Scientist: How does a helical binder grip a surface of strands and loops, where exposed backbone needs hydrogen-bond partners and greasy side chains need cover? That is the problem posed by this site on a CHRD domain-containing protein from Pseudomonadota.

The target sequence is: MKINGLLKIALSLGVIAGATSALADEVKVQLAGSQEVPPVATEARGAADLVVNSDMTVSGKVTTTGVAATMAHIHIGKAGTNGPIALGLIRGAEGEWLVGPGAGFTEAQYAAYKAGELYFNVHSAEHKGGEIRGQIVPPPAGAMSPRQNY

The starting design, a 91-residue minibinder, is: MTPRERQRRRDRERLAYLFRRIRRAARRGDARRLRRLARRYFRHYVPVMQRQYEERKELGGDLELFREAVRATAGQLAAHVRRMLRRIAAA

In silico complex, binder last:
């Protein structure tokens, strides 16, 4: 009987500690040429899912249609501006670009994320500066989800 | 599945496995193991990025932009490992 009681206490303490450290944002992003700077006329589209954990680790992917994509990244920049690469994505299946294992933001990049100053960009041979773009906007404070282990 | 798609999956799975071990070492407060696993992770990261580079070259991608992306991403990974080590040292 005492073993079961001790296990419940240990699990309770471990769960409380884990839960408070495991908060995450889930961000959905639409990518289009109209968001490029300057705007790009293209039929290409993209959709991204990004998970940003409170420990600054990230996971997610971009899926694309109608673009012969050469690279995909997350960049630092306000809407209407261009900026440096924050994170490179790796190629998965066709039309799929993945946040790589172990990826995360620096403290400065996490602050830029919280300010809405990061964006996805998908490059092509025809549009080396980018063909489709989507701004990453954090969800409202009440829209948290459990951290996902990647 | 093409041979390249299989290789990309194997590459991701290997790096993901190593990073899970890094995370486990951090939770256990094992700084020595964490450092060893981080070195191993980066040793495997290099050939994965070399394969990704060759694919970008074949697609006509901007290779200097690719190198910039690798530098940024590797910097983030190193910063994350340093944060884990700092947390262990503070405990």
């Amino acid at each position: 009987m005492k073993i079961n009681g001790l296990l419940k206490i240990a699990l309770s303490l471990g769960v409380i500690a884990g839960a408070t450290s495991a908060l995450a944002d889930e961000v959905k992003v639409q990518l289009a040429g109209s968001q490029e700077v300057p705007p790009v006329a293209t039929e290409a589209r993209g959709a991204a899912d990004l998970v940003v954990n409170s420990d600054m680790t990230v996971s997610g992917k971009v899926t694309t249609t109608g673009v012969a994509a050469t690279m995909a990244h997350i960049h630092i920049g306000k809407a209407g501006t261009n900026g440096p690469i924050a994170l490179g994505l790796i190629r998965g299946a066709e039309g799929e670009w993945l946040v790589g294992p172990g990826a995360g933001f620096t403290e400065a990049q996490y602050a830029a994320y919280k300010a809405g100053e990061l964006y996805f960009n998908v490059h092509s041979a025809e549009h080396k500066g980018g063909e489709i773009r989507g701004q990453i906007v954090p969800p409202p404070a009440g829209a948290m989800s459990p951290r996902q282990n990647y | 599945m093409t041979p390249r798609e299989r290789q990309r999956r194997r590459d991701r799975e290997r790096l993901a496995y190593l990073f899970r071990r890094i995370r486990r070492a951090a939770r256990r407060g094992d700084a020595r193991r964490l450092r060893r696993l981080a070195r191993r992770y980066f040793r495997h990261y290099v050939p994965v990025m070399q394969r990704q580079y060759e694919e970008r070259k074949e697609l006509g991608g901007d290779l200097e932009l690719f190198r910039e992306a690798v530098r940024a991403t590797a910097g983030q990974l190193a910063a994350h490992v340093r944060r884990m080590l700092r947390r262990i040292a503070a405990a």

Colleague: Its three helices all reach the site. The first lies against target Ile90 and Pro101, the second meets target Met71 and Arg91, and the third runs along target Ile85 to Gly88. The structures and binding effects here are a model's computed guesses, presumably sensible but never measured.

Scientist: What does Phe66Val do in the binder's third helix?

Colleague: It is expected to hurt. Phenylalanine only grazes target Met71, while valine settles against it, and binder Gly60 and Glu68 gain hydrogen bonds. Binder Arg56 does lose touch with target Trp97, but the contacts offer no clear explanation. The starting design stays.

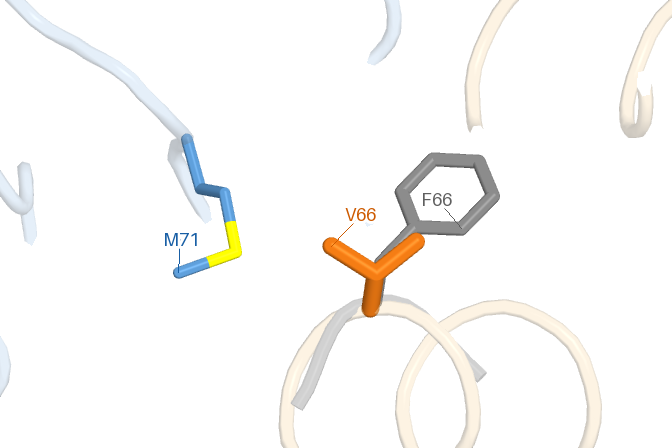
Phe66Val beside target Met71, with the old side chain gray, the new one orange and target residues blue. These views use one predicted model apiece and draw its polar contacts as dashes; some don't hold up in repeat predictions, and the text doesn't count them.

Scientist: And Arg56Glu, in the second helix?

Colleague: Computed binding goes down. Arginine lies against target Met71 and Trp97 and hydrogen-bonds to the backbone of target Leu89. Glutamate keeps Met71, reaches target Thr70 and forms a salt bridge with target Arg91. However, the Leu89 bond goes, and binder Gln52 loses its hold on target Ile90 and the Arg91 backbone. The new charge pair apparently cannot repay those losses.

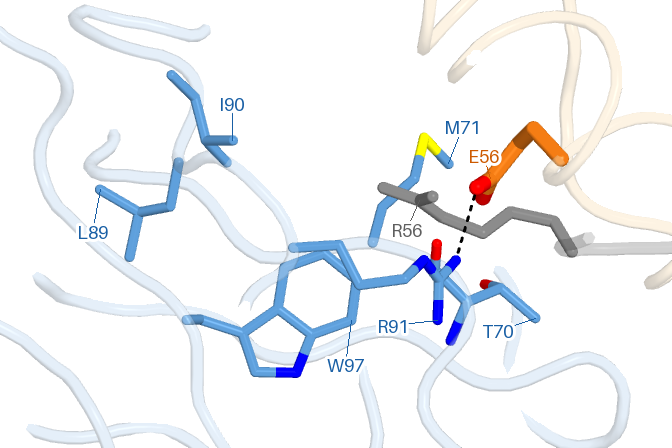
Arg56Glu with target Thr70, Met71, Leu89, Ile90, Arg91 and Trp97.

Scientist: What about Arg8His, Ala16His, Arg56Gln and Leu65Gly together?

Colleague: That variant is predicted to destabilize the complex severely. It has no reliable docked position, so its contacts cannot be read. In the starting design, binder Arg8 bonds to the backbone of target Gly92, Ala16 touches target Pro101, and Leu65 nestles among target Met71, His73, Ile85 and His123. Glycine removes that hydrophobic cover and favors helices poorly, but no single swap can be blamed.

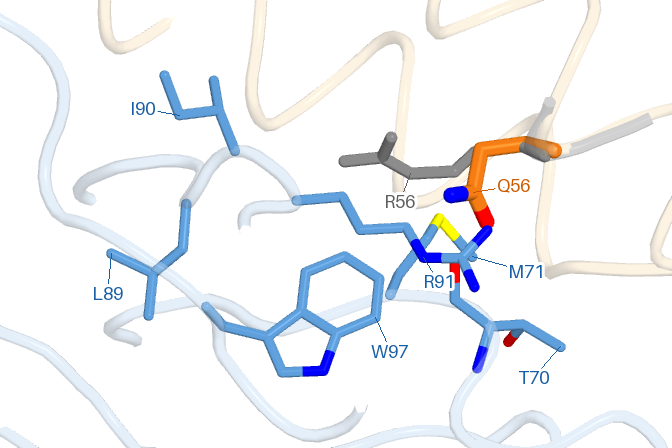
Arg56Gln, with the variant overlaid on the earlier pose, near target Met71, Leu89, Arg91 and Trp97.

Scientist: How does Gln52Phe fare in the second helix?

Colleague: It is predicted to weaken binding greatly. Both side chains touch target Ile90, but only glutamine can hydrogen-bond to the backbone of target Arg91. The binder shifts, and its Arg56 loses the bond to target Leu89. This strand seems to need a polar partner as well as cover.

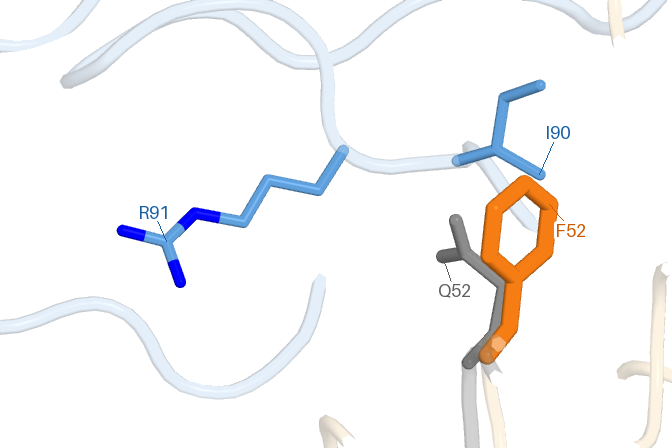
Gln52Phe beside target Ile90 and Arg91.

Scientist: One turn along, what happens with Glu55Arg?

Colleague: Computed binding drops sharply. Glutamate forms a salt bridge with target Arg91, whereas arginine finds no lasting contact. A likely cause is the extra positive charge facing Arg91, which already has binder Arg8 close by.

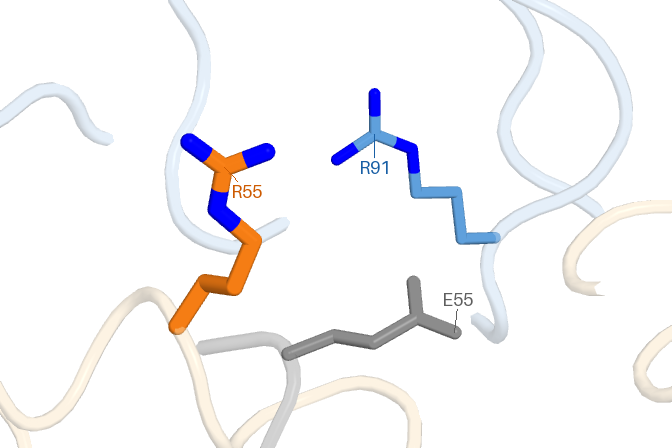
Glu55Arg beside target Arg91.

Scientist: Suppose Arg23Ala, Arg56Lys, Ala69Gln and Leu77Ala come together?

Colleague: They are expected to hurt a great deal. Binder position 23 has no stable contact either way. Lys56 touches target Thr70 and Met71 but lacks the Leu89 bond. Gln69 trades contact with target Ile85 for His73 and Gly88, hydrogen-bonding to the histidine, and Ala77 no longer reaches target Gly102. The binder moves, pulling its Gln52 off target Ile90 and Arg91, and its Thr73 off target Leu87. That disruption may explain the result, though no swap is isolated.

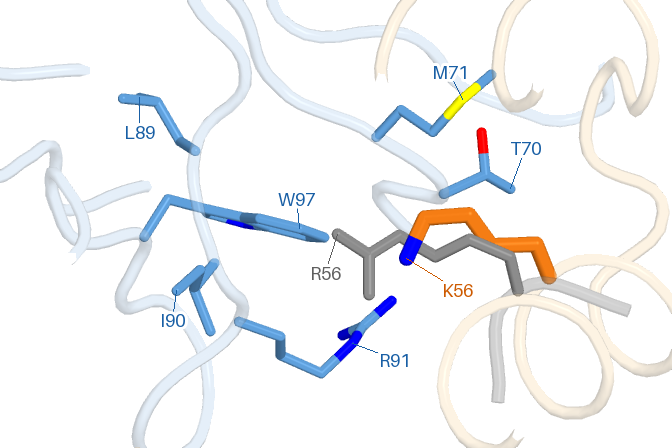
Arg56Lys with target Thr70, Met71, Leu89, Ile90, Arg91 and Trp97.

Scientist: And Arg56Ser alone?

Colleague: This swap is predicted to strengthen binding. Serine gives up arginine's contacts and hydrogen-bonds to the backbone of target Thr70. Binder Gln52 keeps its backbone bond and now also leans on target Arg91, while binder Phe66 and Ala69 close onto target Met71 and His73. A small polar side chain may let its neighbors seat better, without the cost to Gln52 seen with glutamate. This becomes the best design so far.

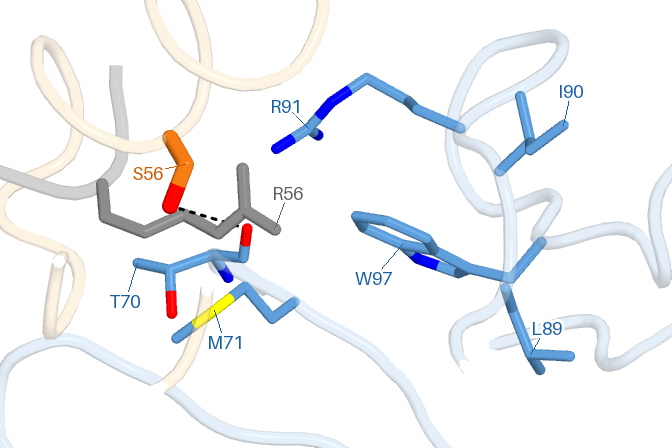
Arg56Ser with target Thr70, Met71, Leu89, Ile90, Arg91 and Trp97.

Scientist: With Ser56 in place, what do Phe19Trp, Leu59Ala, Ala72Gln and Gln76Asn do?

Colleague: Together they are predicted to stabilize the complex. Binder Trp19 covers target Gly102, as phenylalanine does. Ala59 rests on target Thr70, which leucine only brushes in the Ser56 design. Gln72 extends alanine's contact with target Ile85 to Ala86. Asn76 keeps glutamine's hydrogen bonds to target Gln109 and the Ala86 backbone, and adds one to the backbone of target Gly104, though it makes less side-chain packing. Binder His80 loses a bond to target Gly102. The shorter amide may fit this backbone well, but credit belongs to the group. All four carry forward into the best design so far.

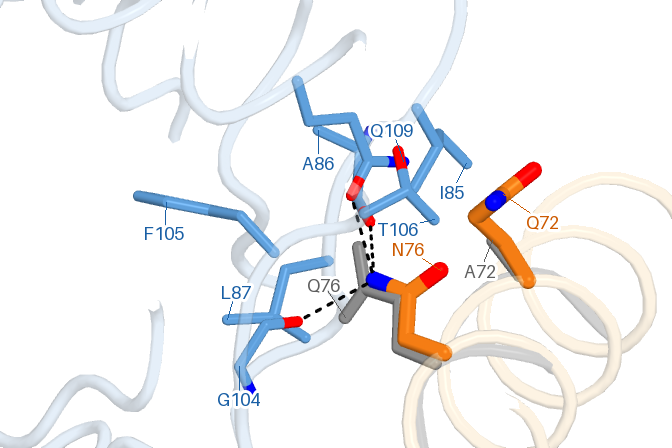
Gln76Asn and Ala72Gln with target Ile85, Ala86, Leu87, Gly104 and Gln109.

Scientist: What does Arg12Leu do in that design's first helix?

Colleague: Computed binding hardly moves. Arginine lies across target Ile90 and Leu98, and leucine keeps only Ile90. Nonpolar contact may matter more here than charge. With no gain, Arg12 stays.

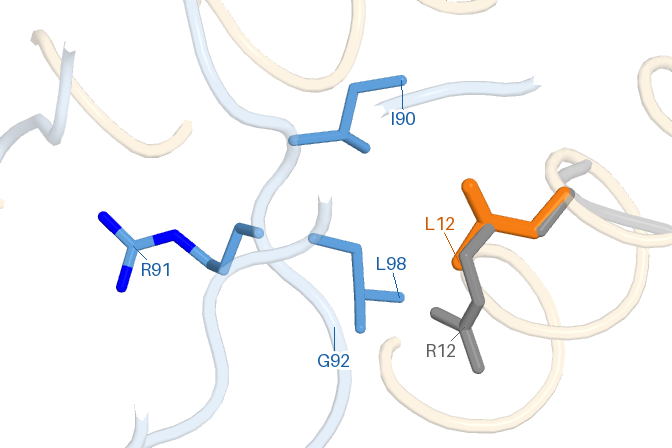
Arg12Leu, with the old binder overlaid on the new pose, near target Ile90 and Leu98.

Scientist: And Glu55Ile?

Colleague: It is expected neither to help nor to hurt. Isoleucine loses the salt bridge but still rests against target Arg91, and binder Arg8 no longer crowds that positive charge. The salt bridge looks dispensable in this design, which suggests that Glu55Arg suffers more from the charge it adds. Glu55 is retained.

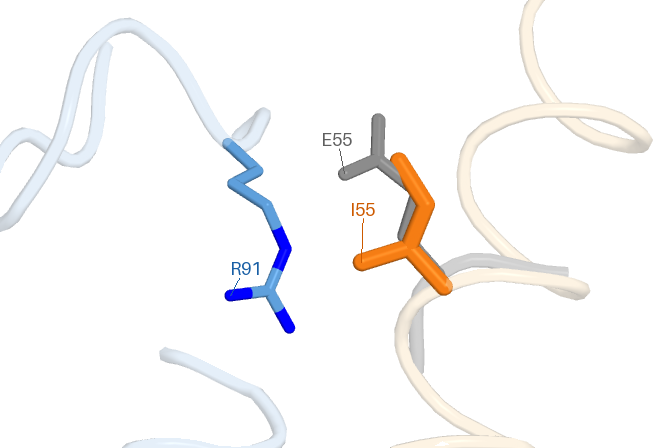
Glu55Ile beside target Arg91.

Scientist: How about Leu15Asn, Ser56Asn, Gln72Glu and Thr73Gln?

Colleague: The set is predicted to weaken binding markedly. Binder Asn15 replaces leucine's hydrophobic contact with target Pro101 by a bond to its backbone. Asn56 keeps the bond to target Thr70 and touches Met71, and Glu72 adds a bond to target Gln109. Gln73 loses threonine's contact with target Leu87 and its bond to the Gly88 backbone. Binder Glu5 and Arg12 also lose contacts, while new ones appear at the target's N-terminus. Added hydrogen bonds seemingly fail to replace a close fit, but the swaps cannot be judged separately.

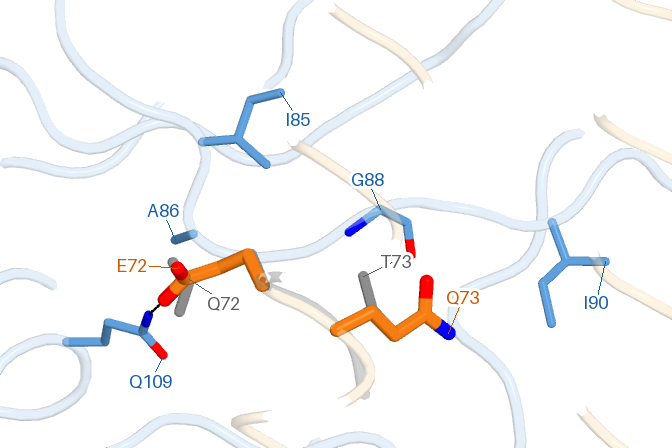
Gln72Glu and Thr73Gln, with the old binder overlaid on the new pose, near target Ile85, Ala86, Gly88 and Gln109.

Scientist: Does Glu68Asp matter in the third helix?

Colleague: Predicted binding stays about level. Both acids touch target Ile85, so the shorter reach seems sufficient. The design keeps Glu68.

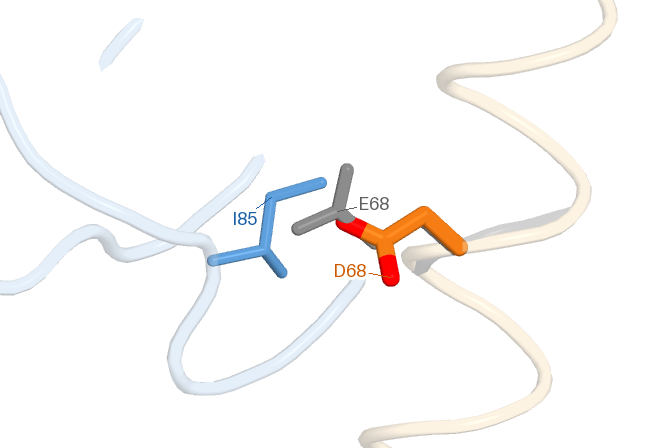
Glu68Asp, with the old binder overlaid on the new pose, beside target Ile85.

Scientist: Farther along that helix, Arg83Gln?

Colleague: The complex is predicted to be about as stable. Glutamine loses arginine's contact with target Met56, but binder His80 takes it up and bonds to the backbone of target Phe105, perhaps compensating. The swap is not adopted.

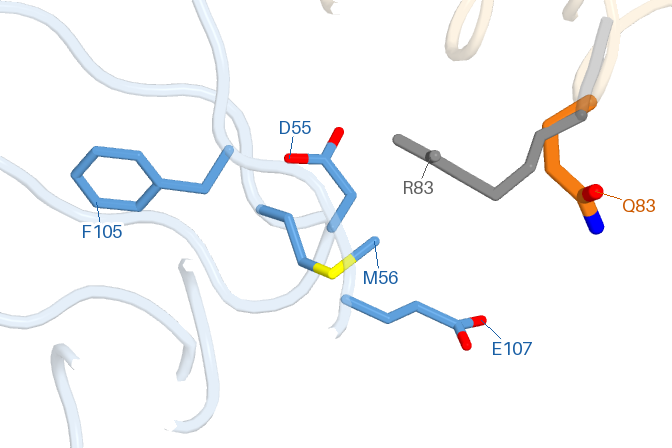
Arg83Gln near target Asp55, Met56, Phe105 and Glu107.

Scientist: What comes of Ala59Tyr, at the end of the second helix?

Colleague: Computed binding is essentially unchanged. Tyrosine keeps alanine's contact with target Thr70 and reaches target Ala68 and Arg91, while binder Glu55 stops leaning on Arg91 and binder Arg8 eases off target Gly92. There is room for a ring, but gains and losses may cancel. Ala59 remains.

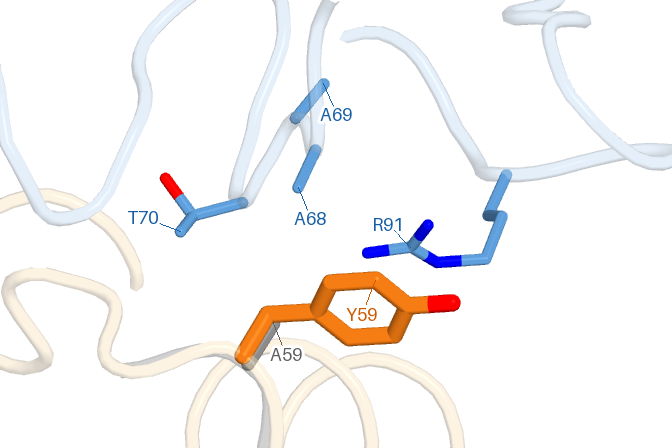
Ala59Tyr with target Ala68, Ala69, Thr70 and Arg91.

Scientist: And Ala16Leu in the first helix?

Colleague: No real change in binding is expected. Either side chain touches target Pro101, and leucine's extra bulk finds no new partner. Alanine stays.

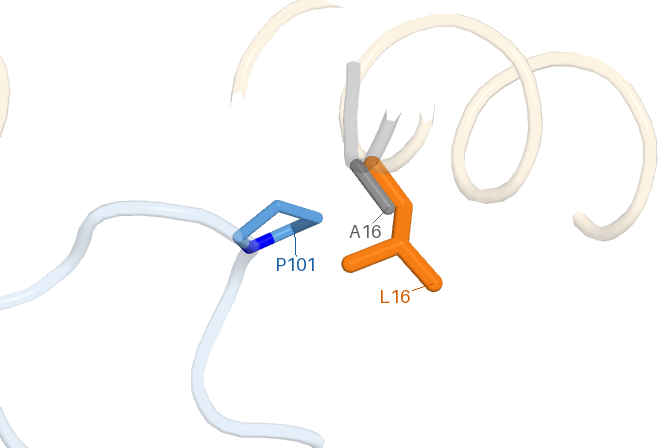
Ala16Leu beside target Pro101.

Scientist: What about Glu5Ala, near the binder's N-terminus?

Colleague: That leaves computed binding much as it is. Glutamate touches target Ala93 and bonds to the backbone of target Glu94, and alanine does neither. Those contacts may be worth little, since in some variants Glu5 sits close to the like charge of Glu94. Glu5 is kept.

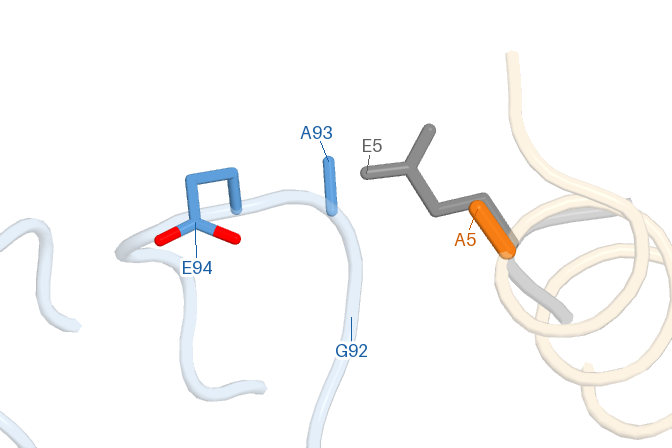
Glu5Ala near target Gly92, Ala93 and Glu94.

Scientist: And Arg83Tyr?

Colleague: It is predicted neither to strengthen nor to weaken binding. Tyrosine loses the contact with target Met56, this time with nothing gained elsewhere. Taken with glutamine, that suggests the position contributes little. Arg83 stays.

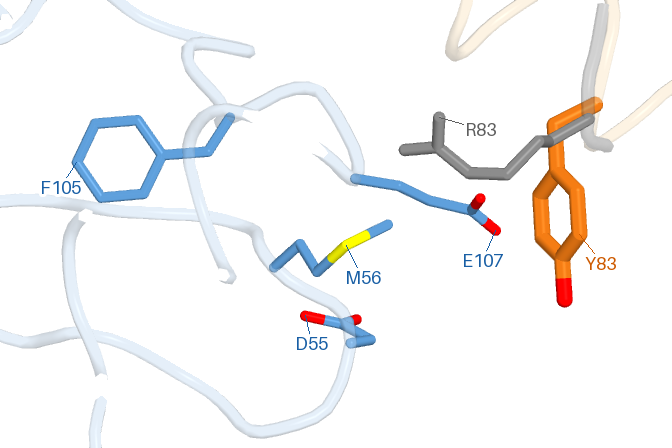
Arg83Tyr near target Asp55, Met56, Phe105 and Glu107.

Scientist: What do Ala16Gln, Glu55Ala, Leu65Phe and Phe66Ile do together?

Colleague: They are predicted to destabilize the complex. Binder Gln16 still touches target Pro101, and Ile66 still touches target Met71. Ala55 stays against target Arg91 without the salt bridge, while binder Ser56 gains a bond to that arginine. Phe65 keeps leucine's contacts with target Met71, Ile85 and His123 but misses His73. The flat ring may fit less well, although any of these swaps could contribute. None is kept.

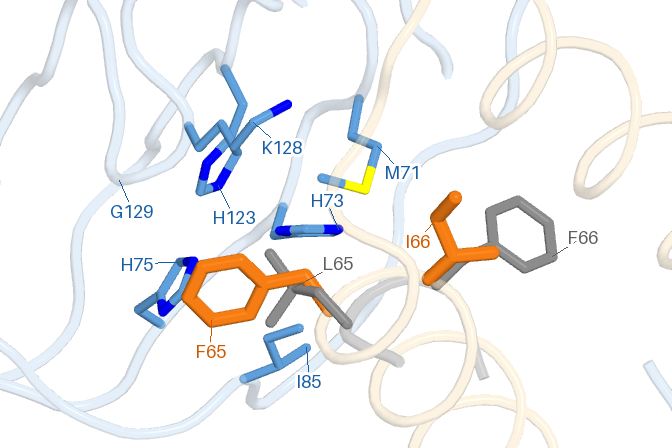
Leu65Phe and Phe66Ile, with the old binder overlaid on the new pose, near target Met71, His73, Ile85 and His123.

Scientist: Which design is best overall?

Colleague: The one carrying Phe19Trp, Arg56Ser, Leu59Ala, Ala72Gln and Gln76Asn. It is predicted to bind far more strongly than the start, with a confidently modelled interface.

Its sequence is: MTPRERQRRRDRERLAYLWRRIRRAARRGDARRLRRLARRYFRHYVPVMQRQYEESKEAGGDLELFREAVRQTAGNLAAHVRRMLRRIAAA

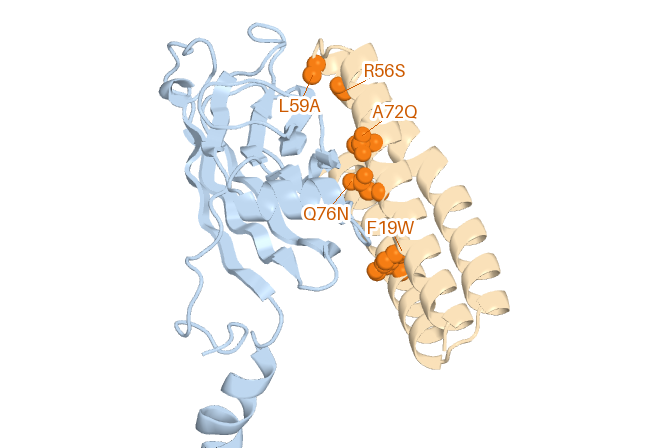
The final complex, with the target pale blue, the binder pale orange and side chains that differ from the start as orange spheres.

Scientist: So what does this target want from a binder?

Colleague: The predictions favor compact polar side chains that meet its exposed backbone. The best single-swap evidence supports binder Gln52, bonding to target Arg91, and Ser56, bonding to target Thr70. Binder Thr73 at target Gly88, and Asn76 at target Ala86 and Gly104, fit that pattern, though they change only within groups.

Around those bonds, the favored design supplies nonpolar cover: binder Leu65 among target Met71, His73, Ile85 and His123, Phe66 at target Met71, Leu15 at target Pro101, and Trp19 and Leu77 at target Gly102. Binder positions 5, 12, 16, 59, 68 and 83 tolerate the single swaps tried, and position 55 can be acidic or hydrophobic.

The predictions argue against a positive charge at binder position 55, phenylalanine at 52, glutamate at 56 and valine at 66. They also suggest avoiding any new salt bridge or hydrogen bond that comes at the cost of a neighbor's grip on the target backbone.